A tyrosine at the end of a helix, just before a glycine-led loop, sat in the middle of the site studied here, with small and nonpolar residues around it and a glutamate on the next helix. The target was general stress protein CsbD from a Gammaproteobacteria bacterium, possibly one domain of it, and the binder was a nanobody of 126 residues. All structures and effects on binding came from computational prediction, not from laboratory measurement.

Target: MSSHPLTVSDWFRLKAYIQQDLAGVTEADLASCDGQREKLVTKLQEIYGITADEAEGAVAYYEQRIAMWYRSRLTGSASLKSRH

Starting nanobody: EVQLQASGGGLVQAGGSLRLSCAASGRTSSIDYMAWFRQAPGKEREFVTAIRLSDGSTSYTDSVKGRFTISRDNAKNTVYLEMNSLKPEDTAVYYCATIGLEYLGSSRYAIIIEYWGQGTQVTVSS

Predicted starting complex, target first:
Amino acid sequence: MSSHPLTVSDWFRLKAYIQQDLAGVTEADLASCDGQREKLVTKLQEIYGITADEAEGAVAYYEQRIAMWYRSRLTGSASLKSRH
Amino acid sequence: EVQLQASGGGLVQAGGSLRLSCAASGRTSSIDYMAWFRQAPGKEREFVTAIRLSDGSTSYTDSVKGRFTISRDNAKNTVYLEMNSLKPEDTAVYYCATIGLEYLGSSRYAIIIEYWGQGTQVTVSS
């Protein structure tokens, strides 16, 4: 699915985004996923009662935020002179 | 904007039944799911059940399966929670909530819990 495999660091960021955004997801819920994407999709379905496609799409949203975070480290924050 | 009015809580003996209701008013056309959450003293709020308003499909947390039933009346924008075979561990404040999803393109969604009701107390005595 993702061309960017989840590392331990990516899982940590993904958890942080989810905990910030989604009040219904506990730390125990996230721990039970053991860092596995498929378990997280299933967990969101269970927690929110949404479809598999919707849960998949929610995980994809957080994966995109991680990818954008990496891009901002390489281009956005280092390019101060491009703003002037 | 959506307002949620939950009602039907009370005191009941173990093994008893209660029926909660949650009526939504305001701009209800964008609601995808209506759900019940609960929070027991000293515990985090937890998901109980949800119903998708478009097709009536339902989901339940494991501890209430077979005992609780969510249903809807779309004409009244109201959902109901029939709680049977109640146990002391079901004691909590029960919150009605809306769950909306925002489609972001490329098969991505944002999950938003948009509005919360004021909660209704359910107390199950042994």
């Amino acid at each position: 699915m993702s061309s960017h495999p989840l590392t331990v660091s990516d899982w940590f960021r993904l958890k942080a985004y989810i905990q910030q955004d989604l009040a219904g997801v506990t730390e125990a819920d996230l721990a039970s996923c053991d860092g596995q994407r498929e378990k997280l999709v299933t967990k969101l379905q269970e927690i929110y009662g949404i479809t598999a496609d919707e849960a998949e799409g929610a995980v994809a949203y957080y994966e995109q935020r991680i990818a954008m975070w990496y891009r901002s480290r390489l281009t956005g924050s280092a390019s101060l002179k491009s703003r002037h | 904007e959506v307002q949620l009015q939950a009602s039907g809580g009370g005191l009941v003996q173990a093994g008893g039944s209660l029926r909660l209701s949650c009526a939504a008013s305001g701009r209800t056309s964008s609601i995808d799911y209506m759900a019940w959450f609960r929070q027991a003293p000293g515990k985090e709020r937890e998901f109980v059940t949800a119903i998708r308003l478009s097709d009536g499909s339902t989901s339940y947390t494991d501890s209430v399966k077979g005992r609780f039933t969510i249903s809807r009346d779309n004409a009244k924008n109201t959902v109901y929670l029939e709680m049977n075979s109640l146990k002391p561990e079901d004691t909590a404040v029960y919150y009605c909530a809306t769950i909306g999803l925002e489609y972001l393109g490329s098969s991505r969604y944002a999950i938003i819990i948009e509005y919360w009701g004021q909660g209704t107390q359910v107390t199950v005595s042994s």

Residues were numbered sequentially along each chain, not by an antibody scheme. That tyrosine was the target's Y48, and the glutamate was E54. At the start, the nanobody's CDR3 lay across target L22, Y48 and the helix face from E54 to Q64, while CDR1, CDR2 and framework residue F47 met the stretch from I47 to E54. Each round made one mutation in the nanobody and compared it with the reference, the best design up to that point.

Round 1 made R52→Y in CDR2, where the arginine formed a salt bridge with target E54. Predicted affinity was lower, and the model could not place the variant with confidence. Tyrosine has no positive charge, so losing the partner for the glutamate was the likely cost.

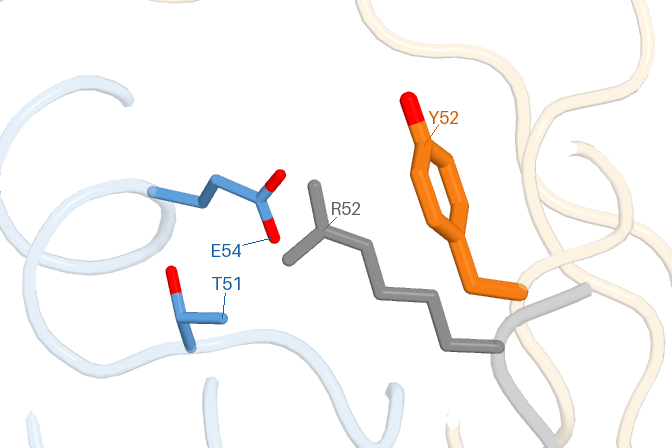
R52→Y beside target T51 and E54, with the old side chain in gray, the new one in orange and target residues in blue. In every panel, a dashed line is a polar contact in that particular model; only those that persist from model to model count as bonds in the text.

Round 2 tried I113→F at a CDR3 position that had no consistent contact with the target. The variant ranked about level with the reference. The phenylalanine found no steady partner either, so in this pose the extra bulk apparently had nothing to act on.

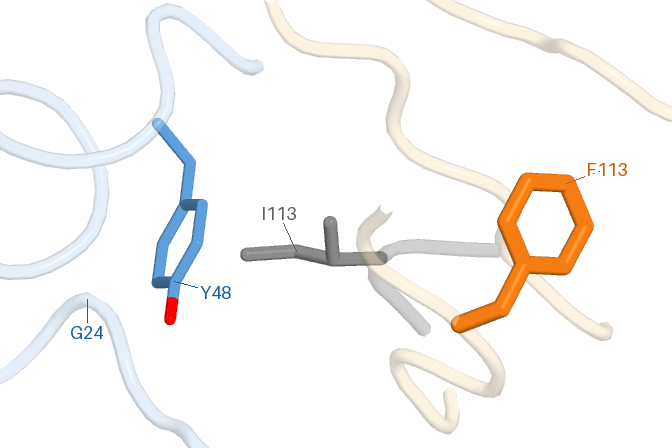
I113→F with target G24 and Y48.

In round 3, S59→Y replaced a CDR2 serine that only grazed target G49. The mutation was predicted to weaken binding, and no reliable pose emerged. A large ring may have been hard to fit so close to the target's backbone.

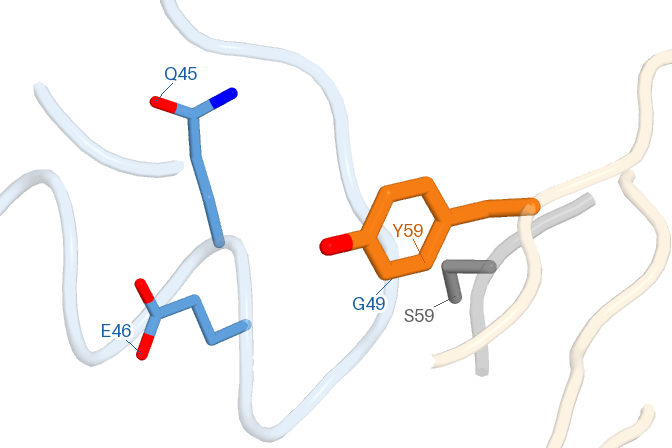
S59→Y with target Q45, E46 and G49.

Round 4 made Y33→D in CDR1. The tyrosine lay against target G49, I50 and E54, and hydrogen-bonded to E54 and the backbone of T51. The variant was expected to be a weaker binder, and its placement was uncertain. Aspartate would have put a negative charge near E54 and offered little nonpolar surface to I50, either of which could have hurt.

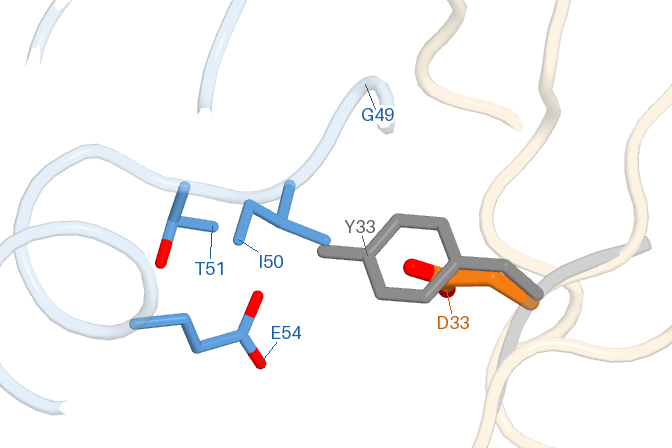
Y33→D, laid onto the earlier design's pose, with target G49, I50, T51 and E54.

Round 5 exchanged the same tyrosine, with the same packing and hydrogen bonds, through Y33→I. Predicted affinity increased greatly, and this design became the reference. The isoleucine only brushed target Y48 and I50, but contacts appeared elsewhere: nanobody F37 met target G24, and nanobody E44 and S59 hydrogen-bonded to the backbones of target E27 and E46, respectively. A smaller nonpolar residue probably let the framework settle onto the target, without the charge that aspartate had brought. The tyrosine's many contacts had not made it the best occupant.

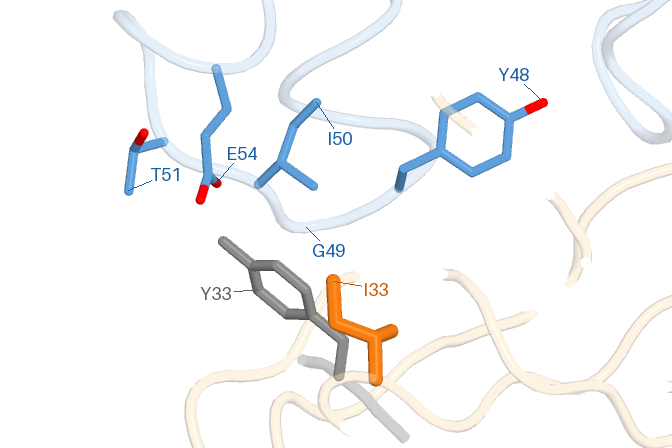
Y33→I with target Y48, G49, I50, T51 and E54.

Round 6 tested S59→D, with the serine now hydrogen-bonded to the backbone of target E46. The variant ranked far lower and had no trustworthy pose. Serine can donate a hydrogen bond to a backbone carbonyl, whereas charged aspartate cannot, and the nearby glutamate may also have repelled it.

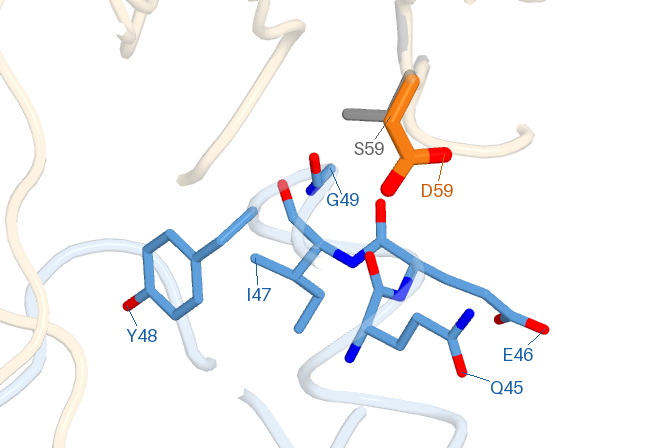
S59→D, laid onto the earlier design's pose, with the target stretch from Q45 to G49.

Round 7 introduced I99→P at the base of CDR3, where the isoleucine rested on target Y48. Predicted affinity fell sharply, and the model did not settle on a complex. Proline plausibly covered the ring less well and also constrained the backbone leading into the loop.

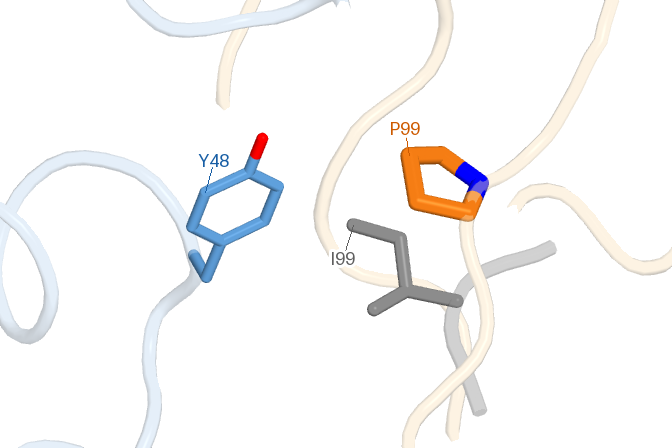
I99→P with target Y48.

In round 8, L101→N altered a CDR3 leucine that lay against target I50 and E54. A weaker binder was predicted. The asparagine kept only E54, and the pose shifted, bringing nanobody D32 close to the like charge of that glutamate. Nanobody I33 and F37 gained packing on target I50 and I47, but S59 lost its bond to target E46, and R108 left target A60 and Y61. Nonpolar contact with I50 from this position seemed to help hold the pose.

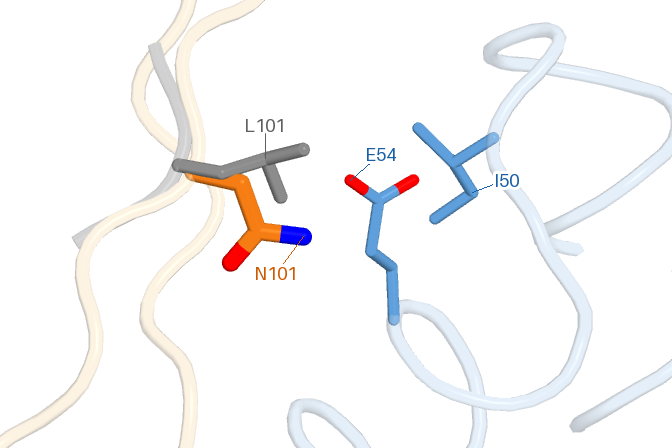
L101→N with target I50 and E54.

Round 9 made R108→L in CDR3. The arginine lay along target A60, Y61 and Q64 and hydrogen-bonded to Q64. Predicted affinity was essentially unchanged. Leucine retained only the A60 contact, which suggested that the other interactions at this edge contributed little.

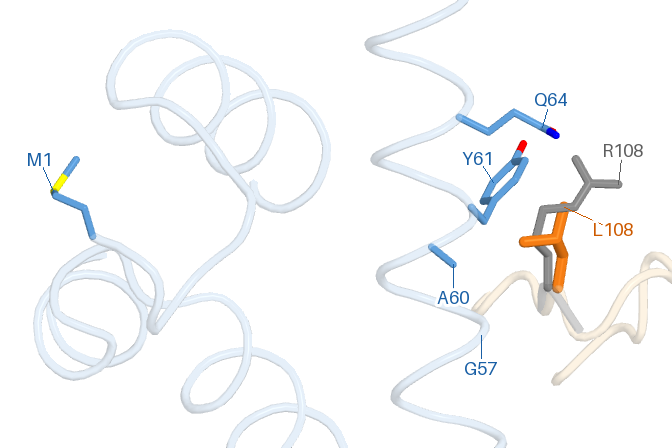
R108→L with target G57, A60, Y61 and Q64.

Round 10 tried A50→I in CDR2, where the alanine was just within reach of target Y48. The two designs ranked about equally. Isoleucine did pack against the tyrosine, so there appeared to be room for it, but the added contact brought no clear predicted benefit.

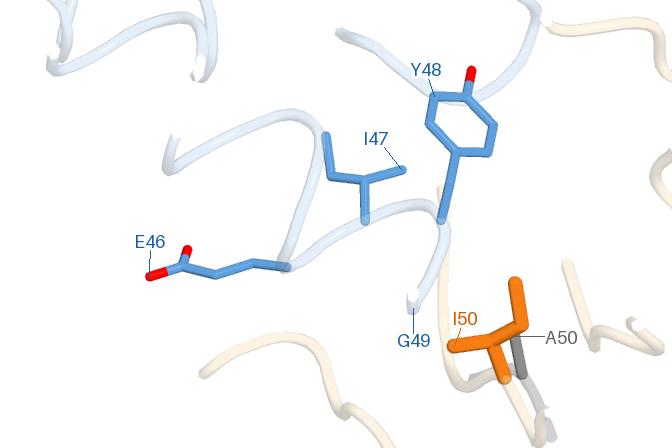
A50→I with target E46, I47, Y48 and G49.

Round 11 applied S59→L to the serine that bonded to the backbone of target E46. The variant was expected to be a much weaker binder, and could not be positioned reliably. Leucine is larger and has no hydroxyl. Together with the tyrosine and aspartate results, this pointed to a need for a small, neutral hydrogen-bonding side chain.

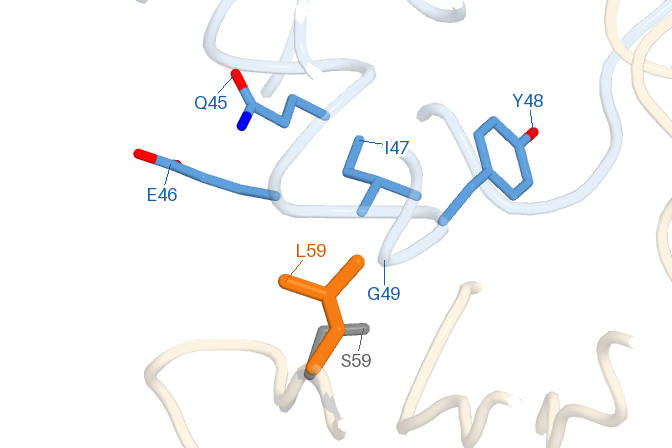
S59→L, laid onto the earlier design's pose, with the target stretch from Q45 to G49.

In round 12, A110→L enlarged a CDR3 alanine that touched target Y61. The mutation was predicted to strengthen binding and joined Y33→I in the reference. Leucine had the same partner, and its longer nonpolar side chain probably covered more of the aromatic ring.

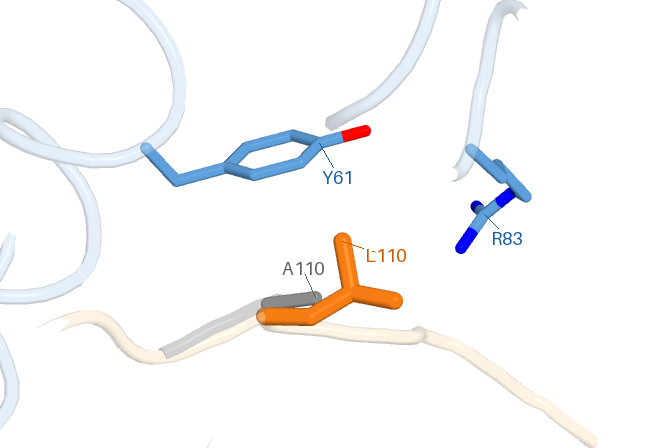
A110→L with target Y61 and R83.

Round 13 repeated L101→N on this new background, where the leucine still contacted target I50 and E54. Predicted affinity decreased. The asparagine hardly reached E54, and the pose moved, again placing nanobody D32 near that glutamate and I33 and F37 on target I50 and I47. Nanobody S59 lost hydrogen bonds to the backbones of target E46 and G49, and L104 left target Y61. The repeat supported a role for the leucine in seating the nanobody.

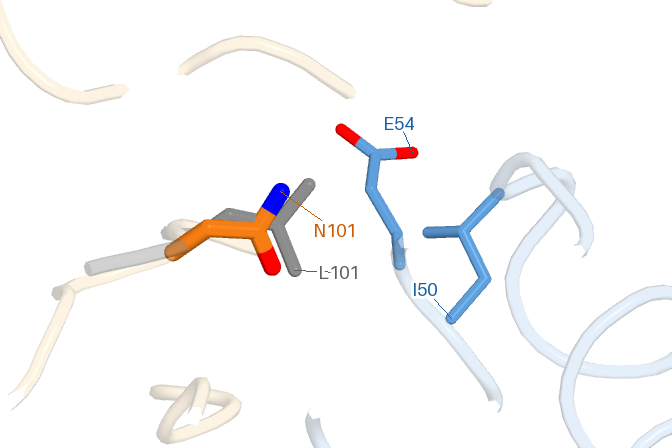
L101→N with target I50 and E54.

Round 14 made G100→N at a CDR3 glycine with no lasting target contact. The variant ranked higher and became the reference, now carrying Y33→I, A110→L and G100→N. The asparagine had no steady contact either, yet nanobody F37 gained packing on target Y48, and F47 on both G24 and Y48. The effect was presumably indirect, perhaps a less flexible loop, though the contacts did not establish the cause.

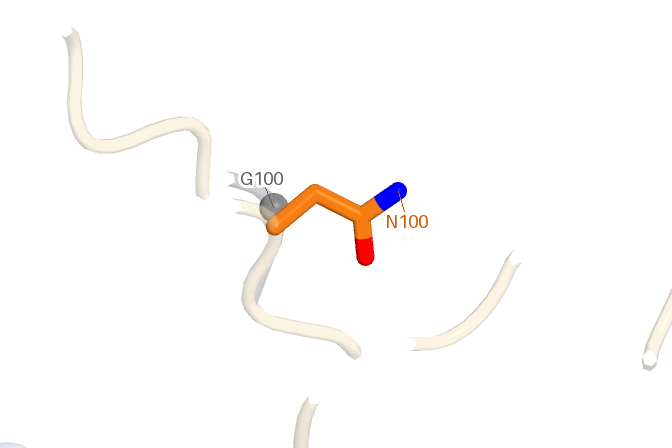
G100→N, with no target residue close enough to be drawn.

Round 15 tested Y109→F in CDR3. The tyrosine lay over target D53, E54 and G57, and its backbone hydrogen-bonded to that of G57. Predicted affinity stayed about the same. Phenylalanine preserved all of this, although nanobody S59 lost its bond to target G49. The tyrosine's hydroxyl appeared dispensable.

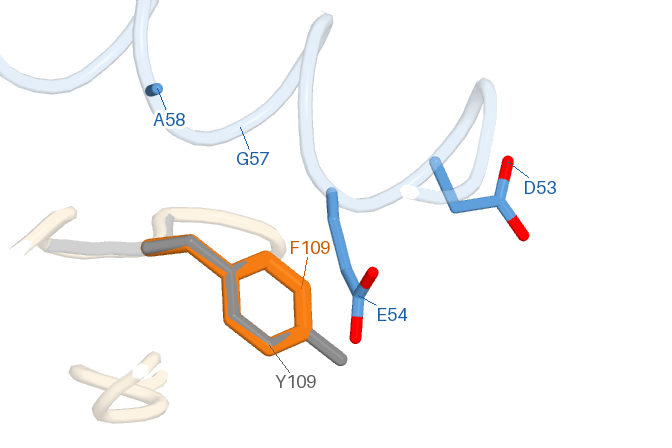
Y109→F with target D53, E54, G57 and A58.

In round 16, L101→R replaced the leucine that packed against target I50 and E54. Predicted affinity was far lower. Arginine formed a salt bridge with E54 but gave up I50, and the pose shifted. Nanobody F37 traded target A23 and Y48 for I47, F47 lost its backbone hydrogen bond to target G24, and Y109 gained target A60 and Y61. As with asparagine, a polar replacement seemed to unseat the binder, and the new charge pair did not compensate.

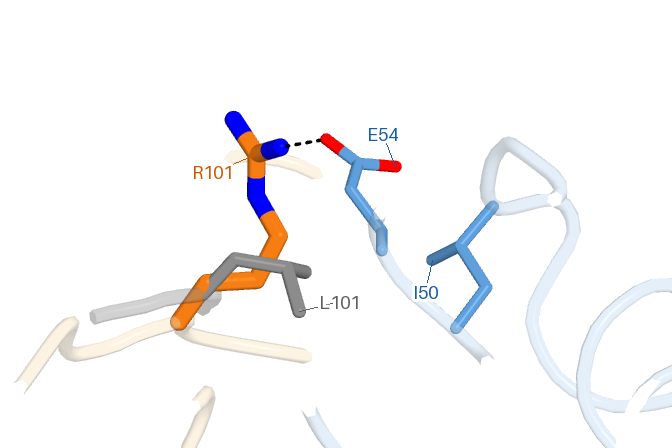
L101→R with target I50 and E54.

Round 17 made I99→H, changing the isoleucine that sat on target Y48. The mutation was predicted to weaken binding severely. Histidine still touched Y48, but nanobody F37 lost target A23 and Y48, and the backbone bond between nanobody F47 and target G24 disappeared. Since proline had also ranked far lower, the position probably needed isoleucine's particular shape and nonpolar character, beyond simply reaching the ring.

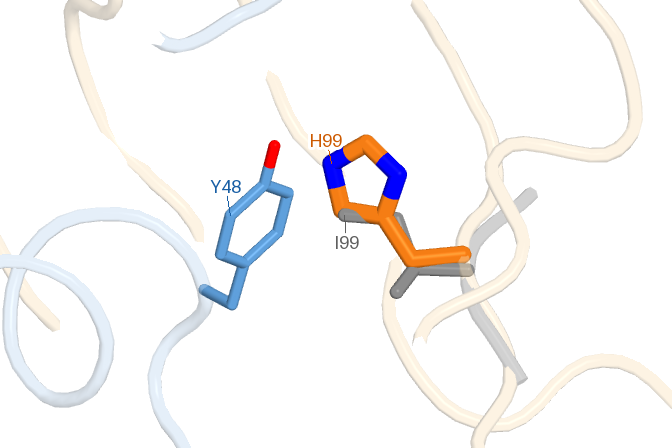
I99→H with target Y48.

Round 18 revisited S59→Y, with the serine now hydrogen-bonded to the backbone of target G49. The variant ranked lower. Tyrosine leaned on G49 without that bond, and nanobody F47 lost its packing on target G24 and Y48 as well as its backbone bond to G24. The bulky ring may have held the neighbouring framework away from the target.

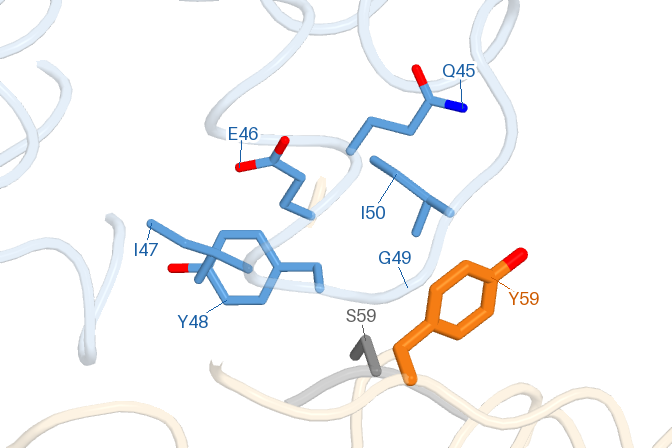
S59→Y with the target stretch from Q45 to I50.

Round 19 tried Y109→D at the tyrosine that covered target D53, E54 and G57 and shared a backbone bond with G57. Predicted affinity was about equal to that of the reference, which stayed in place. The pose shifted: the aspartate moved to target A60 and Y61, while nanobody L110 took over the E54 contact and the G57 bond. Nanobody F37 again traded target A23 and Y48 for I47, and F47 lost its bond to G24. The loop seemed to absorb the change by sliding, although the contacts did not explain why framework losses like those of rounds 16 and 17 were tolerated here.

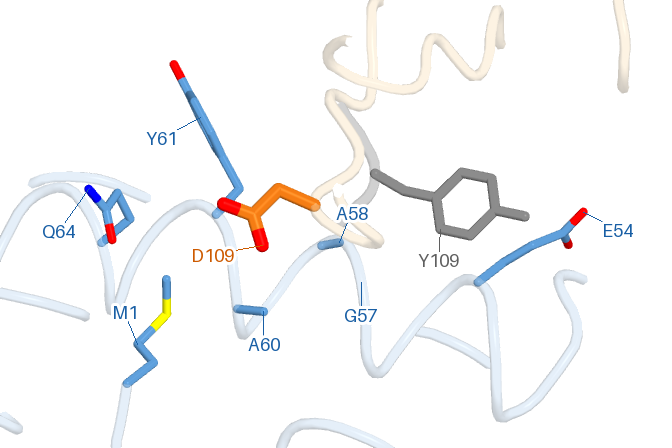
Y109→D with target E54, G57, A58, A60, Y61 and Q64.

The best design overall was that of round 14, with Y33→I, G100→N and A110→L. It was expected to be a far stronger binder than the starting nanobody, and its interface was modelled with confidence.

Final nanobody: EVQLQASGGGLVQAGGSLRLSCAASGRTSSIDIMAWFRQAPGKEREFVTAIRLSDGSTSYTDSVKGRFTISRDNAKNTVYLEMNSLKPEDTAVYYCATINLEYLGSSRYLIIIEYWGQGTQVTVSS

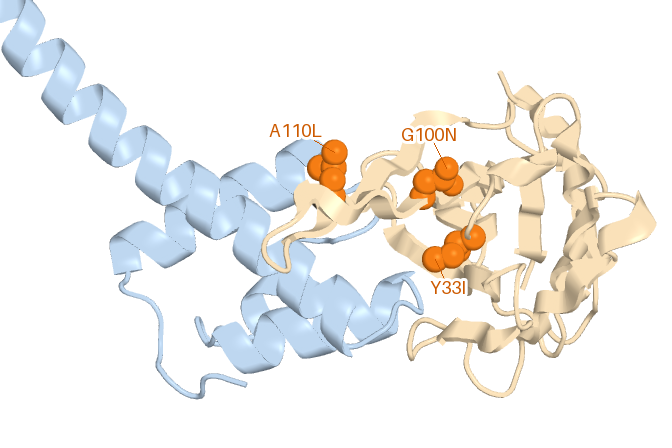
The whole final complex, with the target in pale blue, the nanobody in pale orange and the side chains that differ from the start as orange spheres.

Taken together, the predictions favored a binder that surrounded target Y48 and the neighbouring L22, A23 and G24 with nonpolar side chains. Nanobody I99 was central, with F37, F47, I111, I113 and W116 completing the patch, though of these only I99 and I113 were varied, the latter before it made steady contact. The models also preferred leucine at nanobody position 101 against target I50, arginine at 52 paired with target E54, and a small serine at 59 to hydrogen-bond with the target backbone around E46 to G49. Leucine ranked above alanine at 110, against target Y61. Isoleucine at 33 and asparagine at 100 appeared to help indirectly, by bringing the framework into fuller contact, while positions 50, 108 and 109 tolerated the changes tried.

The predictions argued against bulk or negative charge at 59, aspartate or the original tyrosine at 33, proline or histidine at 99, and losing the positive charge at 52. They also disfavored polar residues at 101, even one that offered target E54 another salt bridge.